# Recognition of a helical face on an LprI family protein by a nanobody

The target was a protein of the LprI family of lysozyme inhibitors from Desulfovibrio sp., possibly a single domain of it. The site lay across several helices, where aromatic and aliphatic side chains mingled with charged ones, many of them basic. All structures and binding effects described here were computed, not measured.

Target sequence: SGGVTTEMLGCLQQAYEYWDARLNTNYKKARQACKSSSDPKACSDKLLKGQRAWVQYKKAFTDLVQLPNEGGSMARLNSMSFLTGETRKQALLLGQIAGE

Starting nanobody: QVQLVESGGGSVQAGGSLRLSCAASGNTSSLDYMGWFRQGPGKEREGVASIWLGFGITYYTDSVKGRFTISQDNAKNTIYLQMNSLKPEDTAMYFCAGAPAASPLALEEEFFDYWGRGTQVTVSS

The predicted pose of the binder on its target:
């Protein structure tokens, strides 16, 4: 009803929410896996530090990818596309860490 | 340099409603997420709801979905928690929290950097 851009943004947001949920689940699994490591505190501290660094990375590049189309619907599409892709990658990485 | 001040707590009977407010001041441009946590008697603090201020995307813990609504007024640097159909198990100290960025991990307190002093909510049976 709002055109192609609005429909694309809705689809991207749904994909983002799916991968965001996967990321949350996998982080918790990785945190639980740290409890059985040789140094549980060092494991959990490093996991937290890595995830906080990823959050900073995500913020910085979300801001950057908006600049070419500042203020328009394309800026929101670009940022949501970037967020969805990066969230998927991080969810998969955390899944590997949790399983291994 | 970010200060968070909660208000709106109080006592209500089961089934009632309350609305909490949290006003942010100081270097608020550093905040991407704000949210609510609660700590009931003898329990650990748990995330309740959070909102990604730039996108308006909201997150809720399962036990409050459908009953609580988080919202924002960006002009006032304020978030709200509308709490409906309150139950005795919602009794807790409610804390406002802020973070530079978050995801669904925004209900995990270890990702929040700024905290208010809390406001008490008591739901009597």
């Amino acid at each position: 009803s709002g055109g192609v851009t609005t429909e694309m943004l809705g689809c991207l947001q749904q994909a983002y929410e799916y991968w965001d949920a996967r990321l949350n689940t996998n982080y918790k699994k990785a945190r639980q896996a740290c409890k059985s490591s040789s140094d549980p505190k060092a494991c959990s501290d490093k996991l937290l530090k890595g995830q906080r660094a990823w959050v900073q990375y995500k913020k910085a590049f979300t801001d950057l990818v908006q600049l070419p189309n500042e203020g328009g619907s394309m800026a929101r599409l670009n940022s949501m596309s970037f967020l969805t892709g990066e969230t998927r990658k991080q969810a998969l990485l955390l899944g590997q860490i949790a399983g291994e | 340099q970010v200060q968070l001040v909660e208000s709106g707590g109080g006592s209500v009977q089961a089934g009632g409603s309350l609305r909490l407010s949290c006003a942010a001041s100081g270097n608020t441009s550093s905040l991407d997420y704000m949210g609510w946590f609660r700590q009931g008697p003898g329990k650990e603090r748990e995330g309740v709801a959070s909102i990604w201020l730039g996108f308006g995307i909201t997150y809720y813990t399962d036990s409050v979905k459908g009953r609580f609504t988080i919202s924002q007024d960006n002009a006032k640097n304020t978030i709200y928690l509308q709490m409906n159909s309150l139950k005795p198990e919602d009794t807790a100290m409610y804390f406002c929290a802020g973070a530079p960025a978050a995801s669904p991990l925004a209900l995990e307190e270890e990702f929040f950097d700024y905290w208010g002093r809390g406001t008490q909510v008591t739901v009597s049976s």

Residues are numbered sequentially along each chain, not by an antibody scheme. The binder's CDR1 initially reached target K59, its CDR2 lay against a patch including Y16, M80 and L83, and its CDR3 spanned the surface around Y27 and R52. Every substitution was in the binder, and each trial was built on and compared with the best design so far.

## 1. I57F

I57, in CDR2, rested against target Y16. The predicted effect of phenylalanine was neutral, and isoleucine stayed. No reliable pose emerged, so the ring's contacts were unknown.

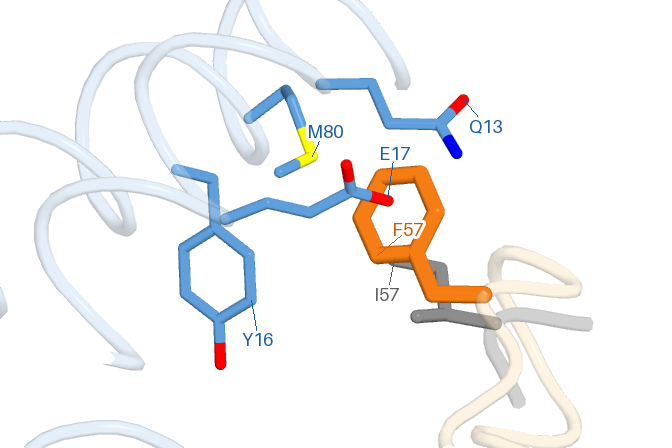
I57F near target Q13, Y16, E17 and M80, with the old side chain gray, the new one orange and target residues blue. Each close-up shows one of several predicted models, with close polar atoms joined by dashes; the description keeps to bonds found in a majority of the models.

## 2. W52F/G54S

In CDR2, W52 lay against target Y16 and L83, while G54 grazed R76. Together the substitutions were predicted to stabilize the complex greatly, and both were carried forward. F52 kept the same partners, and the S54 backbone hydrogen-bonded to R76. Binder Y33 gained a hydrogen bond to Y16, while I57 and P104 reached target E17 and Q51. The loops may have seated better, but neither substitution could be credited alone.

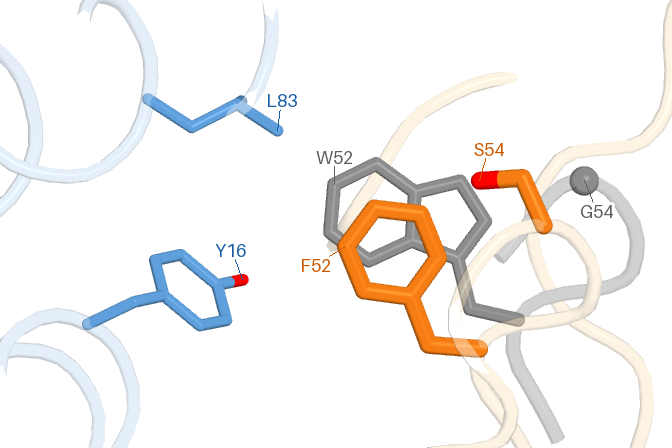
W52F/G54S beside target Y16 and L83.

## 3. F111Y

F111, in CDR3, nestled among target Y27, L48, Q51 and R52. Tyrosine came out behind in the prediction. It hydrogen-bonded to Y27 and still touched L48, but lost Q51 and R52, suggesting that accommodating the hydroxyl shifted the ring.

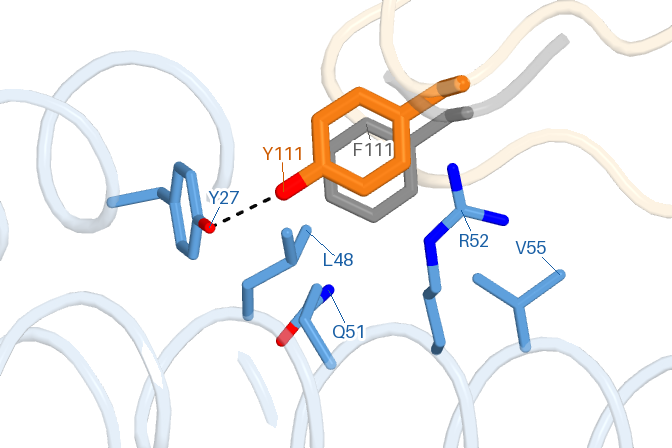
F111Y among target Y27, L48, Q51, R52 and V55.

## 4. F52L/F111Y

This trial paired the same tyrosine with leucine at F52, whose ring met target Y16 and L83. The variant was much less likely to bind, by the model, and had no dependable pose. Since F111Y alone cost less, losing the aromatic ring at 52 probably added to the penalty.

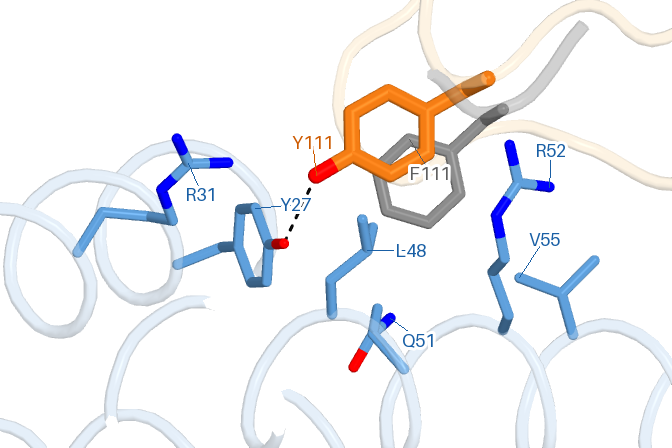
The F111Y substitution of this pair, with target Y27, R31, L48, Q51, R52 and V55.

## 5. D32N

D32, in CDR1, lay against target K59 and formed a salt bridge with it. Asparagine was predicted to be strongly deleterious. It only brushed K59, and binder P104 lost contact with target Q51 and V55. Because the two side chains are similar in size, the missing charge was the likely cause.

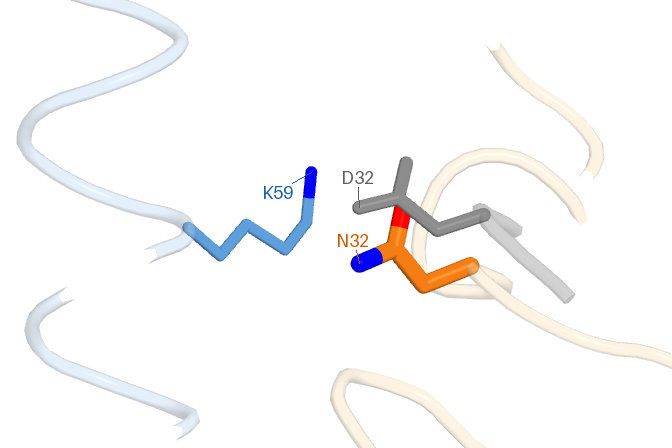
D32N beside target K59.

## 6. L105A

L105, in CDR3, leaned on target N24 and Y27 and made a backbone hydrogen bond to N24. Alanine came out ahead in the prediction and was retained. It scarcely reached N24, and binder D32 lost its packing against K59. The contacts did not explain the gain, though a smaller side chain may have eased crowding.

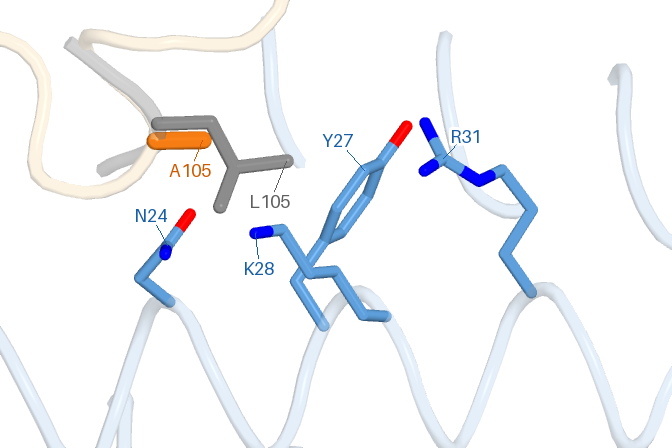
L105A near target N24, Y27, K28 and R31.

## 7. F111I

Isoleucine replaced the ring held by target Y27, L48, Q51 and R52. The predicted effect was strongly negative, and the model could not place the binder with confidence. A shorter, branched side chain probably could not reproduce the ring's broad contact.

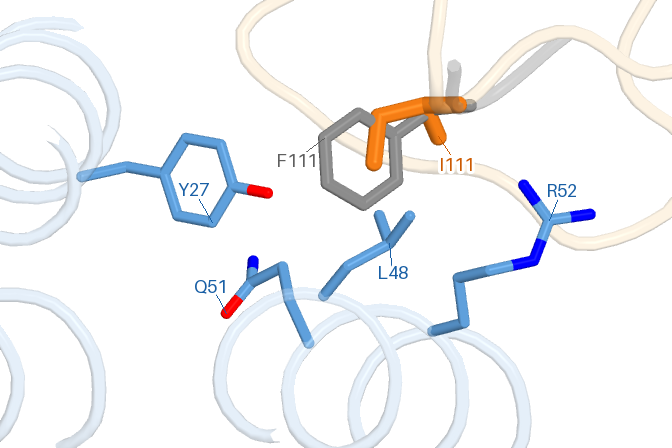
F111I among target Y27, L48, Q51 and R52.

## 8. F111A

Alanine reduced the same side chain, between target Y27 and R52, to a methyl group. This was predicted to destabilize the complex severely. The pose was again uncertain, but the pocket was presumably left largely empty.

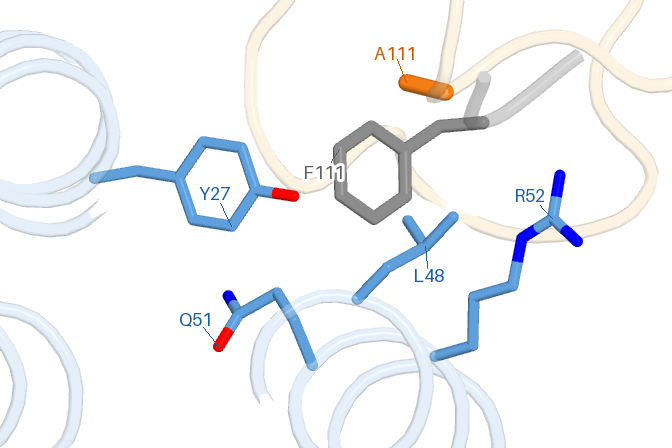
F111A with target Y27, L48, Q51 and R52.

## 9. A101D/P104L

In CDR3, A101 touched target K59, and P104 lay against D20, L23 and W54. The pair came out behind in the prediction. D101 touched V55 and K59 without forming a salt bridge, while L104 kept L23 and exchanged D20 and W54 for Q51. Losing proline may have loosened the loop, although the two effects were not separated.

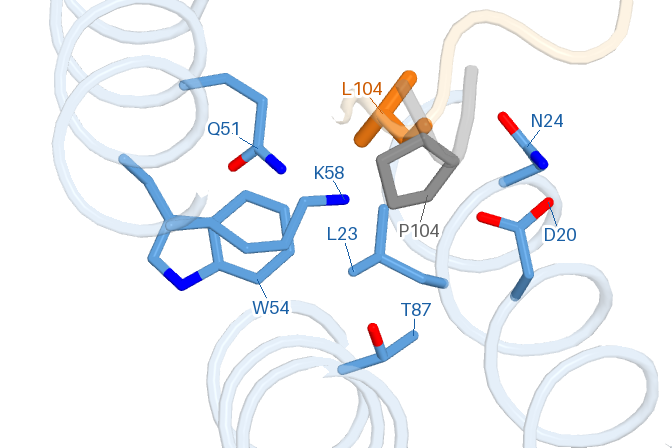
The P104L substitution amid target D20, L23, N24, Q51, W54, K58 and T87.

## 10. P100R

P100, in CDR3, made only glancing contact with target K59. Arginine was predicted to be deleterious. It found no lasting partner, and both the backbone hydrogen bond from binder A102 to K58 and the salt bridge from D113 to R52 disappeared. Proline may have shaped the loop, and a positive charge was perhaps unwelcome near this basic surface.

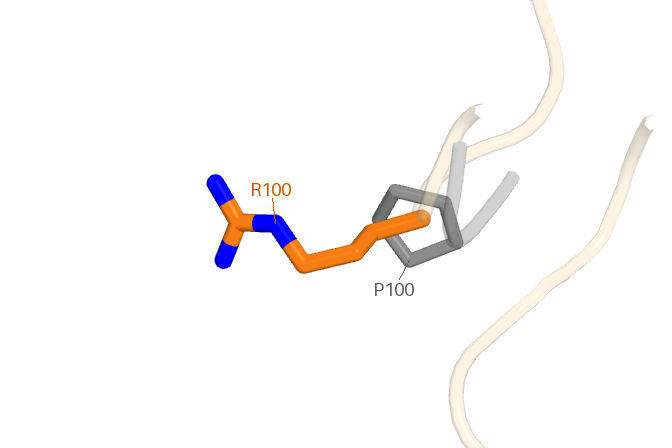
P100R, with no target residue close enough to be drawn.

## 11. A106L

A106, in CDR3, had no consistent contact with the target. With leucine the design was more likely to bind, by the model, and it became the best design so far. L106 fitted against target L23, Y27 and Q51, and binder P104 reached Y16. The added nonpolar contact apparently outweighed the loss of the salt bridges from binder E110 to R31 and D113 to R52.

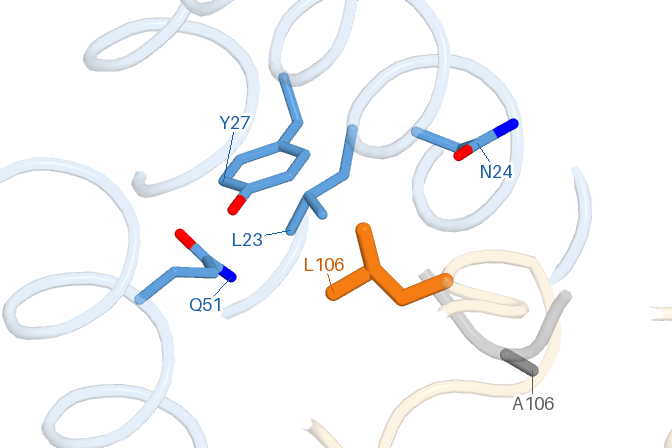
A106L beside target L23, N24, Y27 and Q51.

## 12. F111W

By now F111 touched target V55 as well as Y27, L48, Q51 and R52. Tryptophan came out far behind in the prediction. It kept only Q51 and R52, while binder P104 and A105 also lost packing contacts. The larger ring probably could not settle into the pocket and displaced the loop.

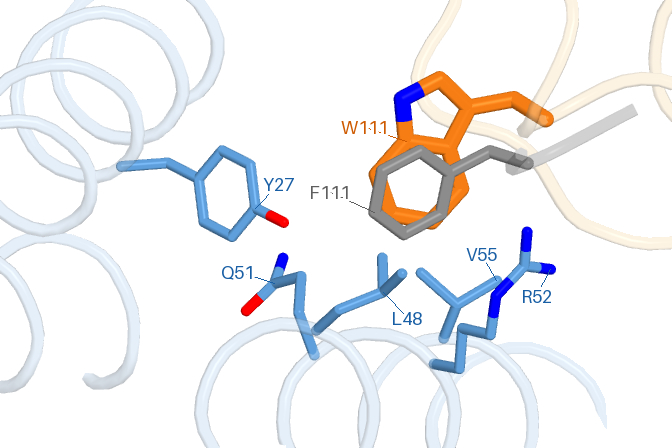
F111W among target Y27, L48, Q51, R52 and V55.

## 13. F55L

F55, in CDR2, lay across target Q13, R76 and M80. Leucine was predicted to destabilize the complex markedly. Its backbone hydrogen-bonded to R76, but the equivalent bond from S54 was lost, along with all of the ring's packing. Nonpolar character alone seemed insufficient here.

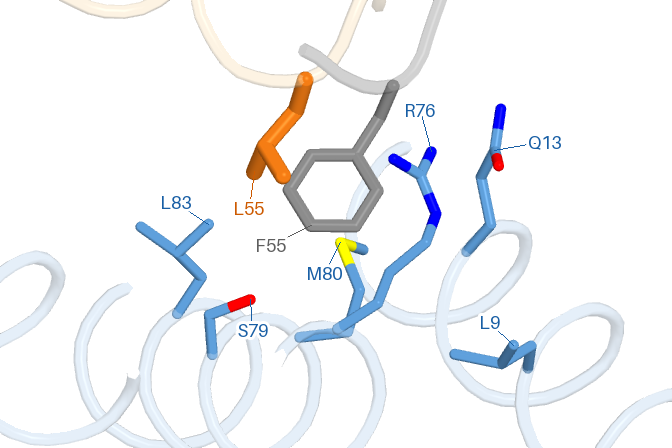
F55L near target L9, Q13, R76, S79, M80 and L83.

## 14. F55S

Serine put a small polar group in place of the ring against target Q13, R76 and M80. The predicted effect was heavily negative, with no trustworthy pose. Taken with the leucine result, this suggested that the patch needed a broad, flat side chain.

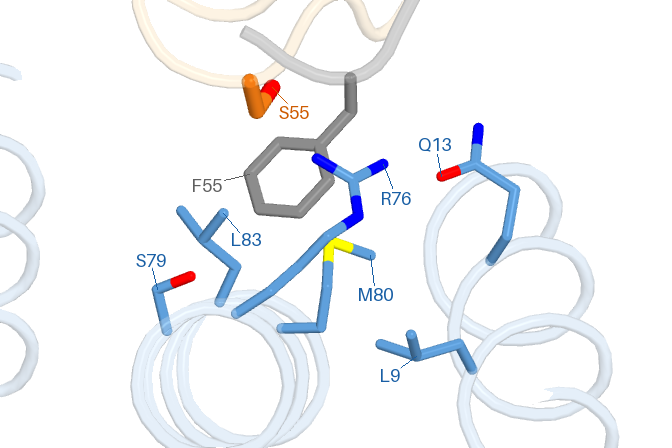
F55S with target L9, Q13, R76, S79, M80 and L83.

## 15. Y33R

Y33, in CDR1, now only skimmed target Y16 and K58. Arginine made the design far less likely to bind, by the model. It grazed Y16, and binder P104 lost D20, although the E110 and D113 salt bridges returned. A positive charge close to K58 may have been responsible.

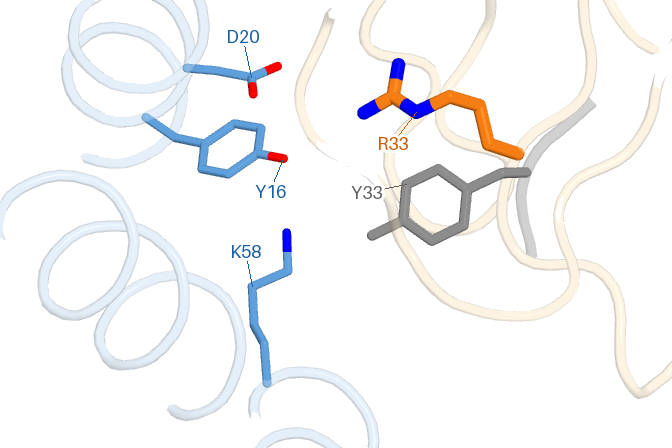
Y33R near target Y16, D20 and K58.

## 16. Y33I

Isoleucine replaced the same tyrosine, loosely associated with target Y16 and K58. It was predicted to be neutral and was not adopted. I33 made no steady contact with the target, so the arginine penalty probably reflected what was introduced more than the loss of tyrosine.

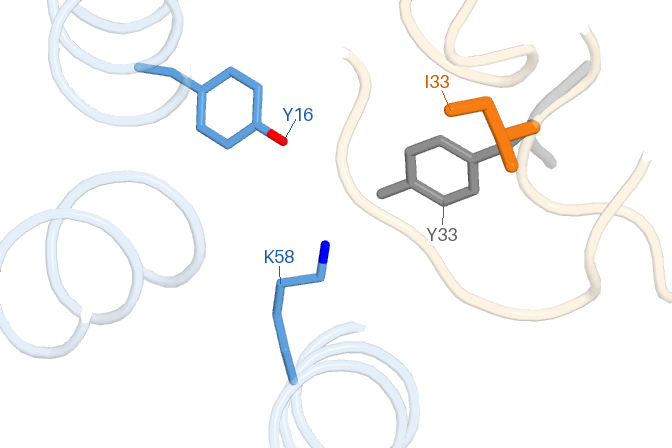
Y33I near target Y16 and K58.

## 17. L106Y

L106 occupied the space between target L23, Y27 and Q51. The prediction put tyrosine well behind, by a large margin. Y106 lay against D20 instead, while binder P104 lost Y16 and D20, and A105 lost its backbone hydrogen bond to D20. The rigid ring seemed too large for the space that leucine filled.

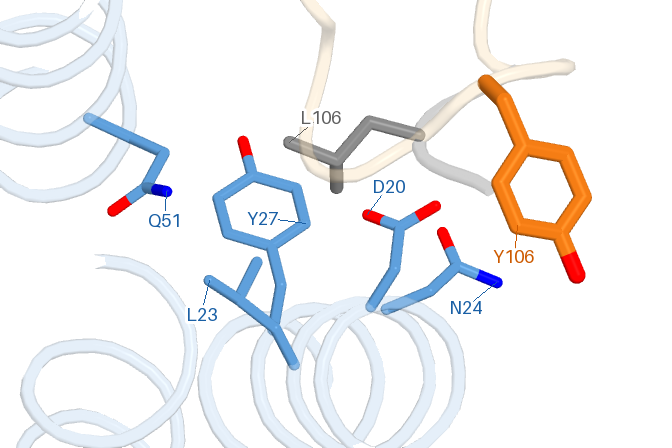
L106Y with target D20, L23, N24, Y27 and Q51.

## 18. A105N

A105 now sat against target D20 and N24, with backbone hydrogen bonds to both. Asparagine was predicted to be highly deleterious. It kept N24 and reached Y27 but lost D20, and binder A102 and P104 lost their hold on the target. The added bulk probably pushed the loop away from the helix.

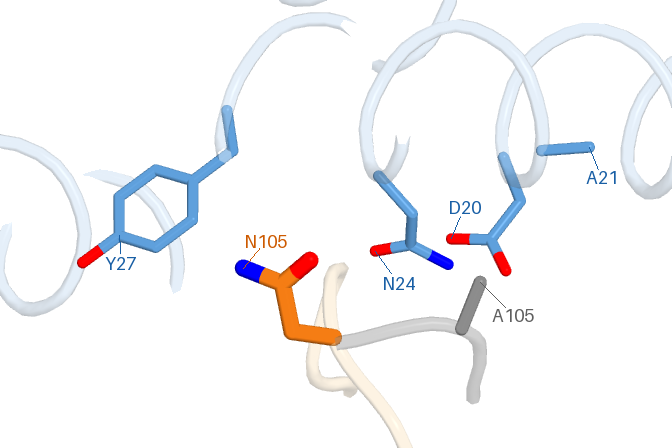
A105N beside target D20, A21, N24 and Y27.

## 19. A105M

Methionine placed a long, flexible side chain at the same position against target D20 and N24. It was predicted to destabilize the complex substantially. M105 touched only N24, both backbone hydrogen bonds were gone, and binder L106 lost Q51. Leucine, asparagine and methionine had all trailed alanine, pointing to size more than polarity as the constraint.

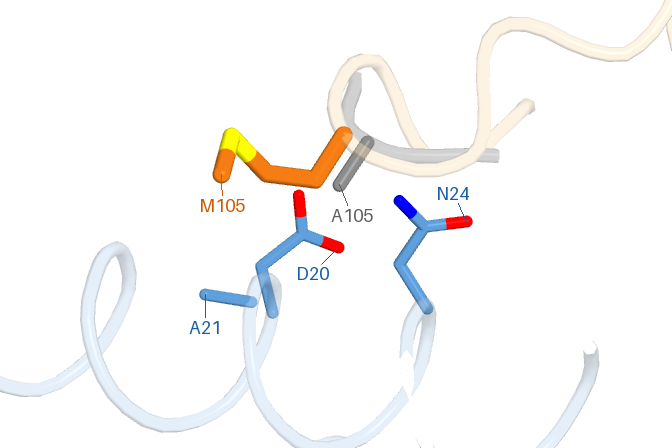
A105M beside target D20, A21 and N24.

## The resulting design

The best design overall carried W52F/G54S/L105A/A106L. It came out far ahead of the starting nanobody in the prediction, with a confidently modelled interface.

Final nanobody: QVQLVESGGGSVQAGGSLRLSCAASGNTSSLDYMGWFRQGPGKEREGVASIFLSFGITYYTDSVKGRFTISQDNAKNTIYLQMNSLKPEDTAMYFCAGAPAASPALLEEEFFDYWGRGTQVTVSS

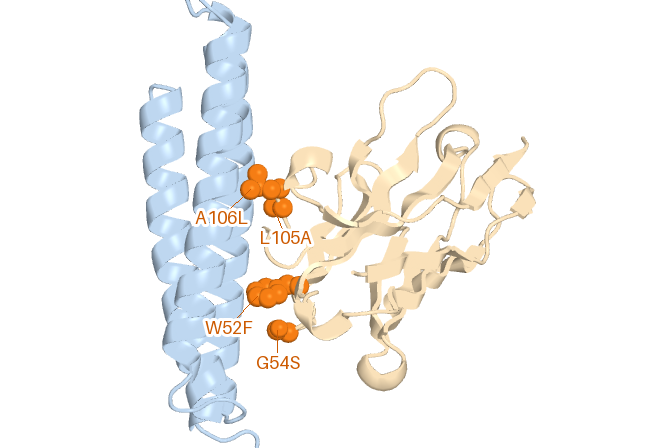
The final complex, with the target pale blue, the binder pale orange and the side chains that differ from the start as orange spheres.

## What the target wanted from a binder

The predictions favored phenylalanine at binder position 111, among target Y27, L48, Q51, R52 and V55, and at 55, against Q13, R76 and M80. Smaller replacements fared poorly at both, as did tyrosine and tryptophan at 111. F52, against target Y16 and L83, and S54, whose backbone bonded to R76, were favored as a pair.

In CDR3, the model preferred a small residue at 105, letting the backbone bond to target D20 and N24, followed by leucine at 106 to cover L23, Y27 and Q51. It also favored keeping P100 and, less certainly, P104. Aspartate at 32 was preferred to asparagine when tested, although its salt bridge to K59 was not among the final contacts.

The changes to avoid, by these predictions, were bulk at 105, tyrosine at 106, and arginine at 33 or 100, near the target's K58 and K59.